# Editing an antibody Fv against prefoldin subunit 5

The target was prefoldin subunit 5 (PFD5) from Arabidopsis thaliana.

Target sequence: MASSSSRGEMEKMGIDQLKALKEQADLEVNLLQDSLNNIRTATVRLDAAAAALNDLSLRPQGKKMLVPLTASLYVPGTLDEADKVLVDIGTGYFIEKTMDDGKDYCQRKINLLKSNFDQLFEVAAKKKSVADEAGMVLQAKVKQLTAATTS

Starting Fv, numbered sequentially along each chain: VH: EVQLVESGGGLVRPGRSLRLSCTVSGFTFGDYAMSWVRQAPGKGLEWISFIRSKAYGGTTEYAASVKGRFTISRDDSKNIAYLQMNSLKTEDTAVYYCARDYTYGIYWEGYFDLWGQGTTVTVSS VL: DIQMTQSPSSLSASVGDRVTITCRTSQGISSALAWYQQKPGKAPKLLIFDASSLESGVPSRFSGSGSGTVFTLTISSLQPEDFAAYYCQQFNSYPLTFGQGTRLEIK

Co-folded model of the target and the binder:
Amino acid sequence: MASSSSRGEMEKMGIDQLKALKEQADLEVNLLQDSLNNIRTATVRLDAAAAALNDLSLRPQGKKMLVPLTASLYVPGTLDEADKVLVDIGTGYFIEKTMDDGKDYCQRKINLLKSNFDQLFEVAAKKKSVADEAGMVLQAKVKQLTAATTS
Amino acid sequence: EVQLVESGGGLVRPGRSLRLSCTVSGFTFGDYAMSWVRQAPGKGLEWISFIRSKAYGGTTEYAASVKGRFTISRDDSKNIAYLQMNSLKTEDTAVYYCARDYTYGIYWEGYFDLWGQGTTVTVSS
Amino acid sequence: DIQMTQSPSSLSASVGDRVTITCRTSQGISSALAWYQQKPGKAPKLLIFDASSLESGVPSRFSGSGSGTVFTLTISSLQPEDFAAYYCQQFNSYPLTFGQGTRLEIK
């Protein structure tokens, strides 16, 4: 029944008010996009770590292999204990886990990050719509004023 | 000194509202997720709400018992976390703790390495 | 929701005793479990995270073990300051949940 009538409210605003509304909405959209990029980057790193743990679980103890330092960075090493790994979960922090616990950790964090991403994506889309609508109303008002002054 | 200090508790009638504050000092508040945990008299601990750090857009989670009635928020410029409690019920009577979620880099874990001393909320007729 | 069940609900012990408190979960949580100590009128204090990792400043007489659905907190030689309530908490998924608590009292 009740819905936002933000277009109607915007059309009652003066040009200065519309500029302020659009500027604030644009700033908020930019901040939300930064957060979405952070989540995307963290998710990619955890996916890479999970893949590395899966590959390690298929290899015998003592075999030389690339050892992950980050989700996307590896060094040569050997397995010290068949059931223990250090997991890089971003920002250079490592935690000691069994291989199964490490896989579970990565999947748990990926699921939480996906849920967070979905939440933020919806908020960002709504704020972008406000910014776009404010821009359209502002452009129309400026165009009308300009036409009146040139004639 | 690193600490959390809750305030705003008191005696209120059912159906009323109360806002709790958690004032933070001694660490970079904006980097941390924060939770509210409550404890009814003679009972155990109940997690009730969570707000993520700025890096994750400050998004929130709520326990079913308070969802729709309570709102967690943060003001990183003032180093304060808030819990707005609306439509209070007698079963909301508890000591309310704010708690810092363990965080490294931009990640949070879900366990609490720092707790405030709590503020008491009593909801009765 | 993941239900957390502690046993025993209470126990009495003497200084110097070894005690074990068990936490059982309604579904697997890997190692995503923490233990807290709470003294009367005080806030909880973190003891153990990731099932077995000792928090900084916590005495080495405290230890945690377990994975999956069964976890234990062990105090190897009770001290007077250890008489308190103890809670387990899972951080595998939301909502975060706590055990009902275990009161440890002086015999």
């Amino acid at each position: 029944m009740a819905s936002s009538s933000s277009r109607g409210e915007m059309e009652k605003m003066g040009i200065d008010q519309l500029k302020a509304l659009k500027e604030q909405a644009d700033l908020e959209v930019n901040l939300l996009q930064d957060s979405l990029n952070n989540i995307r980057t963290a998710t990619v790193r955890l996916d890479a770590a999970a893949a590395a743990l899966n590959d390690l679980s298929l290899r015998p103890q003592g075999k030389k292999m690339l050892v992950p330092l980050t989700a996307s960075l590896y060094v040569p090493g050997t397995l010290d204990e068949a059931d223990k790994v250090l997991v890089d979960i971003g920002t250079g922090y490592f935690i000691e886990k069994t291989m199964d616990d490490g896989k579970d950790y990565c999947q748990r964090k990926i699921n939480l990050l996906k849920s967070n991403f979905d939440q933020l994506f919806e908020v960002a889309a709504k704020k972008k719509s406000v910014a776009d609508e404010a821009g359209m109303v502002l452009q129309a008002k400026v165009k009308q004023l300009t036409a009146a002054t040139t004639s | 000194e690193v600490q959390l200090v809750e305030s705003g508790g008191g005696l209120v009638r059912p159906g009323r509202s109360l806002r709790l504050s958690c004032t933070v000092s001694g660490f970079t508040f904006g980097d941390y997720a924060m939770s509210w945990v409550r404890q009814a008299p003679g009972k155990g601990l109940e997690w009730i709400s969570f707000i993520r750090s700025k890096a994750y857009g400050g998004t929130t989670e709520y326990a079913a018992s308070v969802k729709g009635r309570f709102t967690i928020s943060r003001d990183d410029s003032k180093n304060i976390a808030y819990l707005q409690m609306n439509s209070l019920k007698t079963e909301d009577t508890a000591v309310y703790y704010c708690a810092r979620d363990y965080t490294y880099g931009i990640y949070w874990e879900g366990y609490f390495d720092l707790w405030g001393q709590g503020t008491t909320v009593t909801v009765s007729s | 929701d993941i239900q957390m069940t502690q046993s025993p609900s209470s126990l009495s012990a003497s200084v110097g005793d070894r005690v074990t408190i068990t936490c059982r979960t309604s579904q697997g949580i890997s190692s995503a479990l923490a233990w807290y100590q709470q003294k009367p009128g005080k806030a909880p204090k973190l003891l153990i995270f990731d099932a077995s990792s000792l928090e900084s400043g916590v005495p080495s007489r405290f230890s945690g073990s377990g994975s999956g659905t069964v976890f234990t907190l062990t105090i190897s030689s009770l001290q007077p300051e250890d008489f308190a309530a103890y809670y387990c908490q899972q951080f595998n998924s939301y909502p975060l949940t706590f055990g009902q608590g275990t009161r440890l009292e002086i015999k």

Every structure and binding outcome described here was predicted by computation, not measured.

## Heavy-chain Y102E, T103D and Y104F

With Y102E, T103D and Y104F in CDR-H3, predicted binding was slightly weaker than for the starting design, which remained the template for further edits. Heavy-chain Y104 had rested against target loop residues I89 and Y93 and hydrogen-bonded to target Y105. Phenylalanine, lacking the hydroxyl, lay against target T91 in a shifted pose, while the new acids made little contact. The lost hydrogen bond may have mattered, but its effect was not isolated.

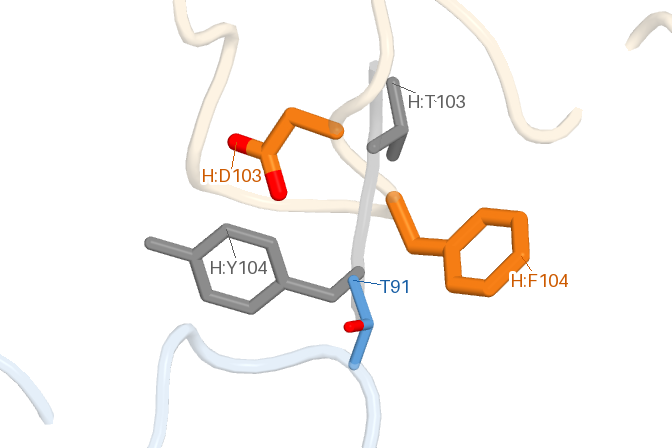
Heavy-chain Y104F and T103D near target T91, with old side chains in gray overlaid on the new pose, new ones in orange and the target in blue. Dashes in these pictures mark polar contacts in a single prediction; only those that persist from model to model count as bonds in the text.

## Heavy-chain Y102E and T103D, light-chain S30Y

Combining heavy-chain Y102E and T103D with light-chain S30Y left predicted affinity about the same, and the template stood. In CDR-L1, S30 had hydrogen-bonded to target D101 and touched D104. Tyrosine gave up that bond and lay against target D104 and R108, possibly an even trade. The pose shifted, and neither heavy-chain acid found a steady partner.

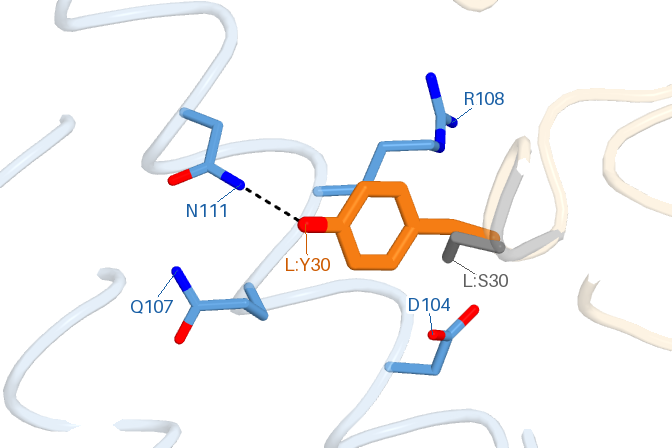
Light-chain S30Y with target D104, Q107, R108 and N111, the old binder overlaid on the new pose.

## Light-chain D50Q and N92R

The variant carrying light-chain D50Q and N92R came out far behind in the prediction and was dropped. D50 in CDR-L2 had formed a salt bridge with target K97, and N92 in CDR-L3 had leaned on target R108. The new complex could not be placed reliably. Removing an acid and adding a base opposite this positive patch plausibly spoiled the charge match.

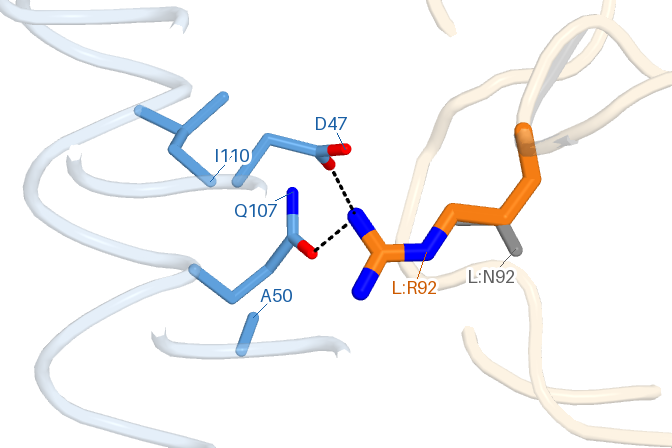
Light-chain N92R with target D47, A50, Q107 and I110, the old binder overlaid on the new pose.

## Light-chain D50E

Light-chain D50E was computed to be slightly favorable, and this variant became the template. Aspartate had paired only with K97, on a target strand. Glutamate kept that salt bridge, added one to helical R108 and settled against target I95 and Y105. Its extra methylene apparently let it span strand and helix. Other contacts rearranged, and the backbone hydrogen bond from light-chain F91 to target R108 was lost.

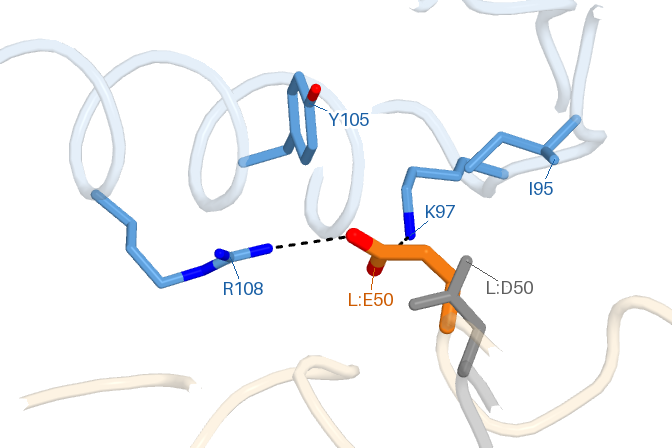
Light-chain D50E among target I95, K97, Y105 and R108.

## Heavy-chain I106Y and W108Y, light-chain E55F

Predicted binding was essentially unchanged by heavy-chain I106Y and W108Y with light-chain E55F, so none was kept. In CDR-H3, Y106 retained target N38 and A42 but exchanged L113 for I39. Heavy-chain Y108 hydrogen-bonded to target N116, giving up tryptophan's contacts with K109 and L113. Light-chain position 55 had no steady partner in either form, and light-chain E50 lost its bridge to target K97. Gains and losses seemed to cancel.

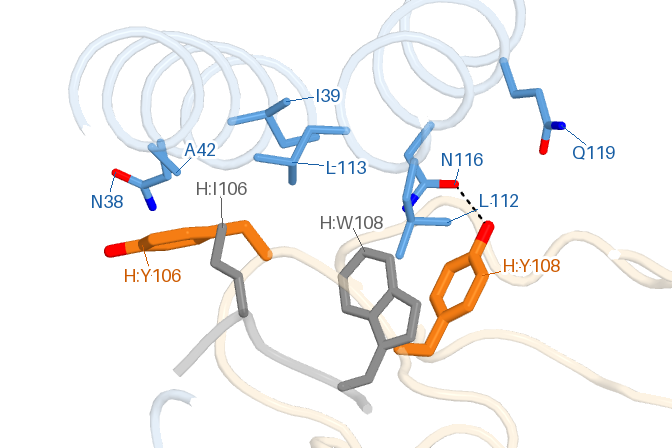
Heavy-chain I106Y and W108Y with target residues including N38, I39, A42, L113 and N116.

## Heavy-chain Y56R, I106M and E109Y, light-chain S30H

Heavy-chain Y56R, I106M and E109Y with light-chain S30H gave far lower predicted affinity, leaving the template in place. Heavy-chain Y56 and I106 had covered a largely nonpolar helical surface including target I39, A42 and L113, while heavy-chain E109 had bonded to target Y105 and K109. No dependable pose emerged. Placing a charge on that surface or removing the salt bridge to K109 could each have been costly.

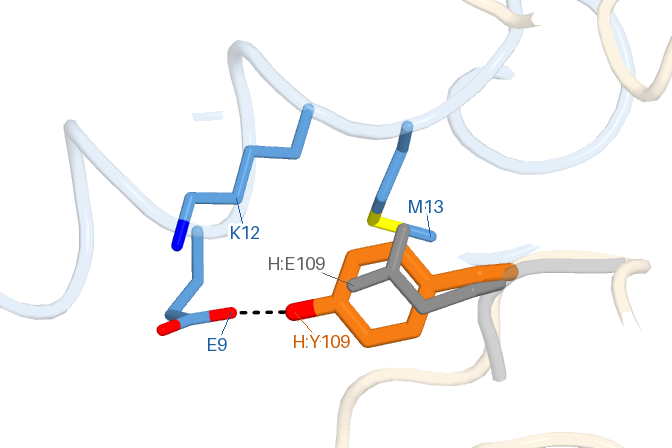
Heavy-chain E109Y with target E9, K12 and M13, the old binder overlaid on the new pose.

## Heavy-chain T59I, Y102E and T103D, light-chain E50D

A variant joining heavy-chain T59I, Y102E and T103D to the light-chain reversion E50D came out ahead in the prediction and became the template. In CDR-H2, T59 had hydrogen-bonded to target N116, whereas isoleucine lay farther along the helix, against Q119 and nonpolar V123. Heavy-chain E102 lost tyrosine's hydrogen bond to target T91, and D103 had no steady partner. Light-chain D50 still bridged target K97 and R108 but no longer reached I95. The isoleucine's hydrophobic contact was a plausible contributor, though the gain belonged to the edits as a group.

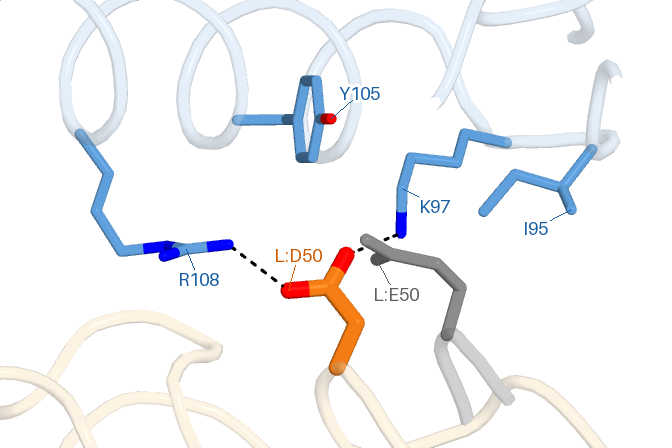
Light-chain E50D among target I95, K97, Y105 and R108.

## Heavy-chain I59T and Y107L

With heavy-chain I59T and Y107L, predicted binding was probably weaker, and the template was retained. Threonine regained its hydrogen bond to target N116 but lost V123. In CDR-H3, Y107 had lain across target K109, L112 and L113, with a backbone hydrogen bond to N116. The smaller leucine kept only K109 and L113. Either edit may have left this helix less well covered.

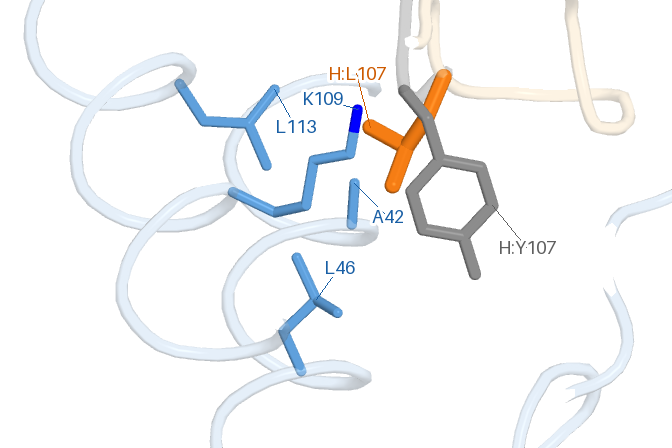
Heavy-chain Y107L with target A42, L46, K109 and L113, the old binder overlaid on the new pose.

## Heavy-chain I59T and Y111W

Pairing heavy-chain I59T with Y111W was computed to be unfavorable, and both edits were discarded. Where isoleucine had pressed against target Q119 and V123, threonine only grazed V123. Neither aromatic residue at heavy-chain position 111 engaged the target steadily. This suggested a cost from losing isoleucine, although an indirect effect of tryptophan on CDR-H3 could not be excluded.

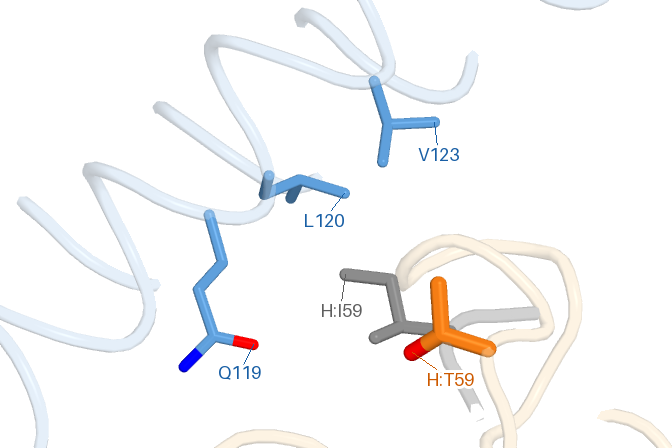
Heavy-chain I59T beside target Q119, L120 and V123.

## Heavy-chain I59T, light-chain S30R

Predicted affinity was far lower with heavy-chain I59T and light-chain S30R, so the template held. Serine had only brushed target D104 and R108, while arginine formed a salt bridge with D104 and a hydrogen bond to Q107. Threonine met target N116, Q119 and L120 but lost V123. The pose shifted, and heavy-chain Y56 lost its hold on target S35 and N38. The new polar contacts may have come at the expense of the wider fit.

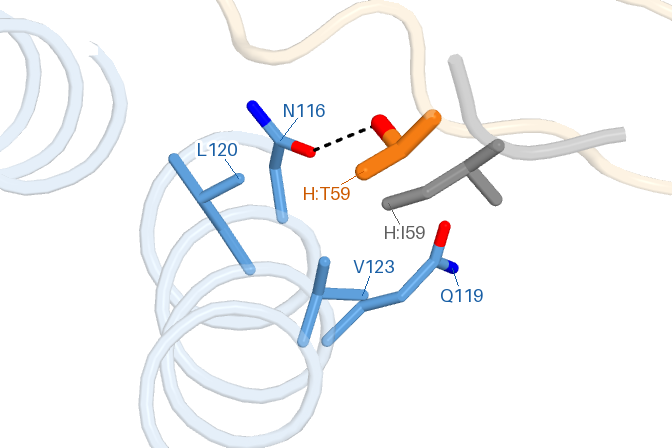
Heavy-chain I59T beside target N116, Q119, L120 and V123.

## Heavy-chain E102R, light-chain D50E

Heavy-chain E102R with light-chain D50E made predicted binding stronger, and both edits entered the template. Light-chain E50 again reached target I95, keeping the contact with Y105 and the bridges to K97 and R108. Heavy-chain E102 had skimmed target T91, and arginine did little more, brushing T91 and Y93. The result agreed with the earlier small benefit of D50E, while the contacts did not explain any contribution from arginine.

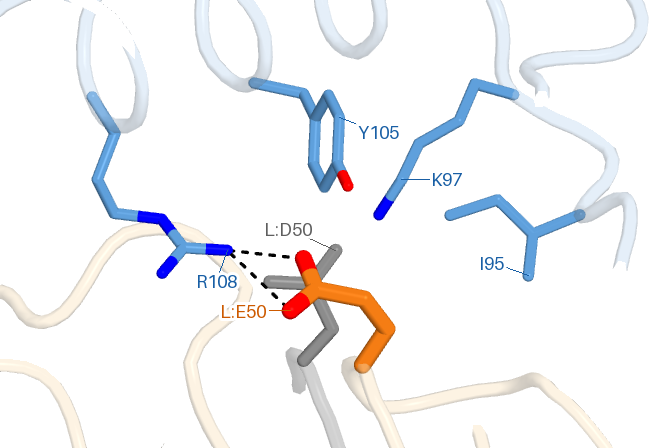
Light-chain D50E with target I95, K97, Y105 and R108.

## Light-chain S53I

Light-chain S53I came out level in the prediction and was not adopted. This CDR-L2 serine already touched target I95, and isoleucine extended the contact to Y93. Meanwhile, heavy-chain I106 lost target A42 and light-chain E50 lost target Y105. The nonpolar patch apparently had room for a larger side chain without rewarding it.

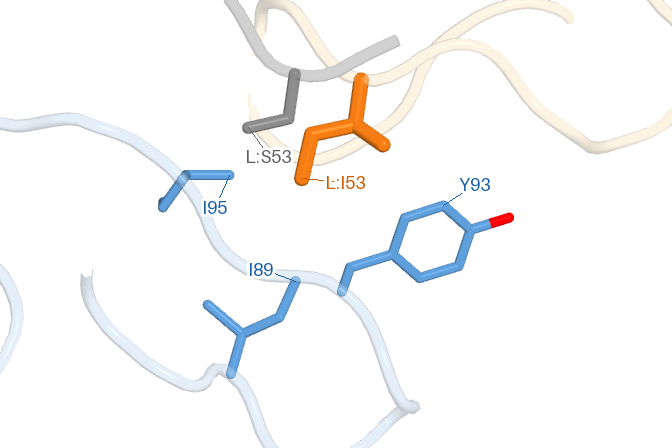
Light-chain S53I near target I89, Y93 and I95.

## Heavy-chain D103G, light-chain S53I

When heavy-chain D103G accompanied light-chain S53I, predicted binding was far weaker, and the variant was set aside. Light-chain position 53 touched target I95 before and after, and neither D103 nor G103 contacted the target steadily. Since S53I alone had been neutral, the glycine was implicated. It may have loosened CDR-H3 and disturbed neighboring loops, as heavy-chain Y56 lost target S35, N38 and L120.

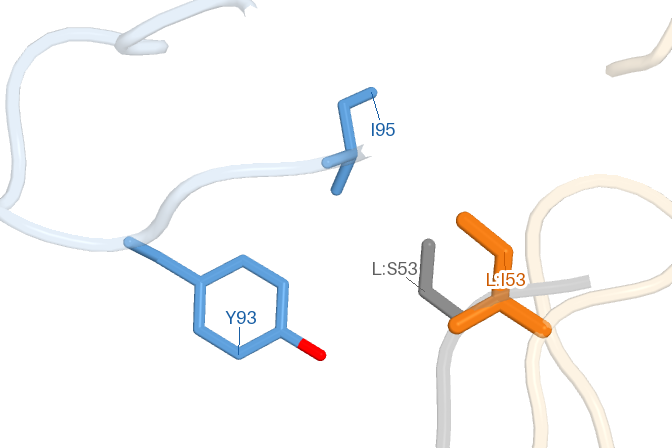
Light-chain S53I near target Y93 and I95.

## Light-chain S53I and N92L

Light-chain S53I and N92L together were computed to be about neutral, and the template stayed. Isoleucine added target I89 to serine's contact with I95, and leucine rested on target R108, which asparagine had scarcely reached. Heavy-chain D103 also gained a salt bridge to target K109. Why these additions brought no advantage was unclear from the contacts.

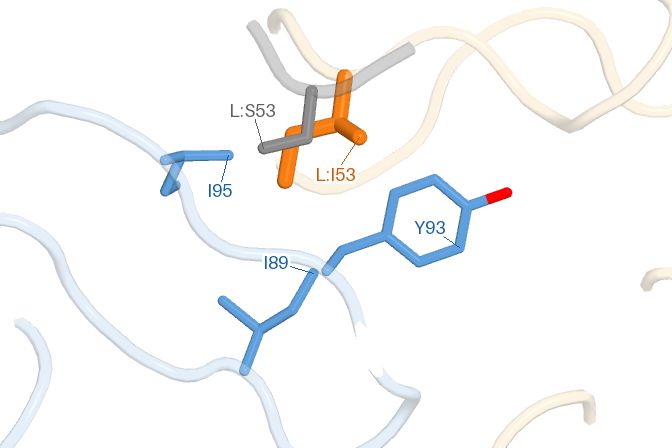
Light-chain S53I alongside target I89, Y93 and I95.

## Heavy-chain G110D

Predicted affinity hardly moved with heavy-chain G110D, which was not carried forward. Neither residue at this CDR-H3 position had a steady target partner. Elsewhere, heavy-chain A55 gained target L31 and heavy-chain R102 hydrogen-bonded to target T91, while heavy-chain Y56 lost target N38 and I39. These indirect changes appeared to balance.

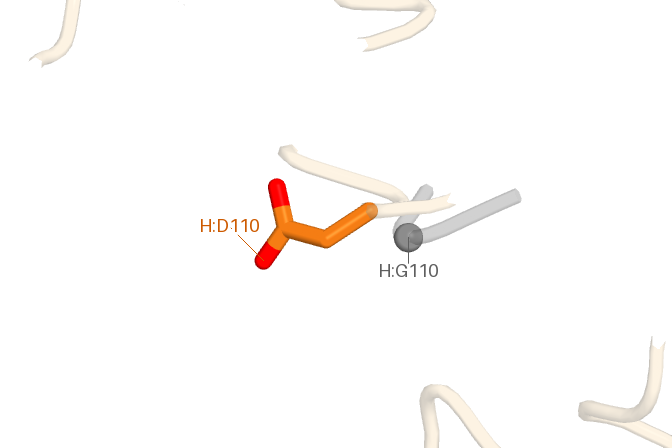
Heavy-chain G110D, with no target residue close enough to be drawn.

## The resulting design

The best design was the template established by heavy-chain E102R and light-chain D50E. Relative to the starting Fv, it carried heavy-chain T59I, Y102R and T103D and light-chain D50E. It came out far ahead of the start in the prediction, with an interface modelled at moderate confidence.

Final sequence: VH: EVQLVESGGGLVRPGRSLRLSCTVSGFTFGDYAMSWVRQAPGKGLEWISFIRSKAYGGITEYAASVKGRFTISRDDSKNIAYLQMNSLKTEDTAVYYCARDRDYGIYWEGYFDLWGQGTTVTVSS VL: DIQMTQSPSSLSASVGDRVTITCRTSQGISSALAWYQQKPGKAPKLLIFEASSLESGVPSRFSGSGSGTVFTLTISSLQPEDFAAYYCQQFNSYPLTFGQGTRLEIK

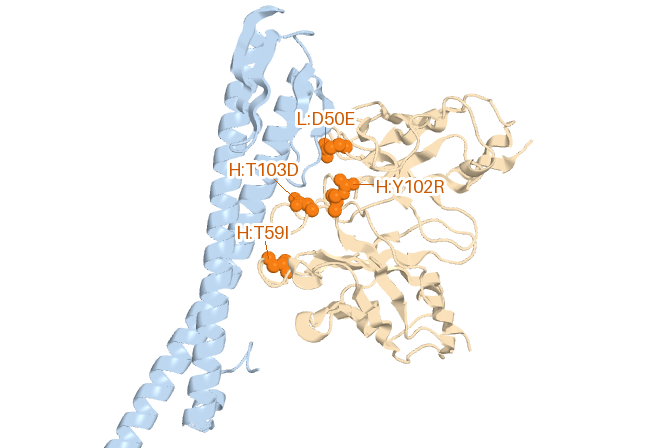
The whole final complex, with the target in pale blue, the binder in pale orange and side chains that differ from the start as orange spheres.

## What PFD5 wanted from a binder

The predictions favored acids opposite the target's basic residues: heavy-chain E109 at target K109, and light-chain position 50 at target K97 and R108. At position 50, glutamate had a small edge over aspartate and also reached target I95, alongside light-chain F49 and S53.

Along the helices, the favored designs used aromatic and branched nonpolar side chains. Heavy-chain Y56, I106 and Y107 covered target I39, A42, L112, L113 and L120, and heavy-chain I59 met target Q119 and V123. Hydrogen bonds to target S35, N38 and N116 completed this surface.

The predictions argued against glycine at heavy-chain position 103, despite its lack of steady contact, and against combinations that removed either interface acid or returned heavy-chain I59 to threonine. Larger side chains at light-chain positions 30, 53 and 92 brought no predicted gain in the variants tried, even where they added local contacts.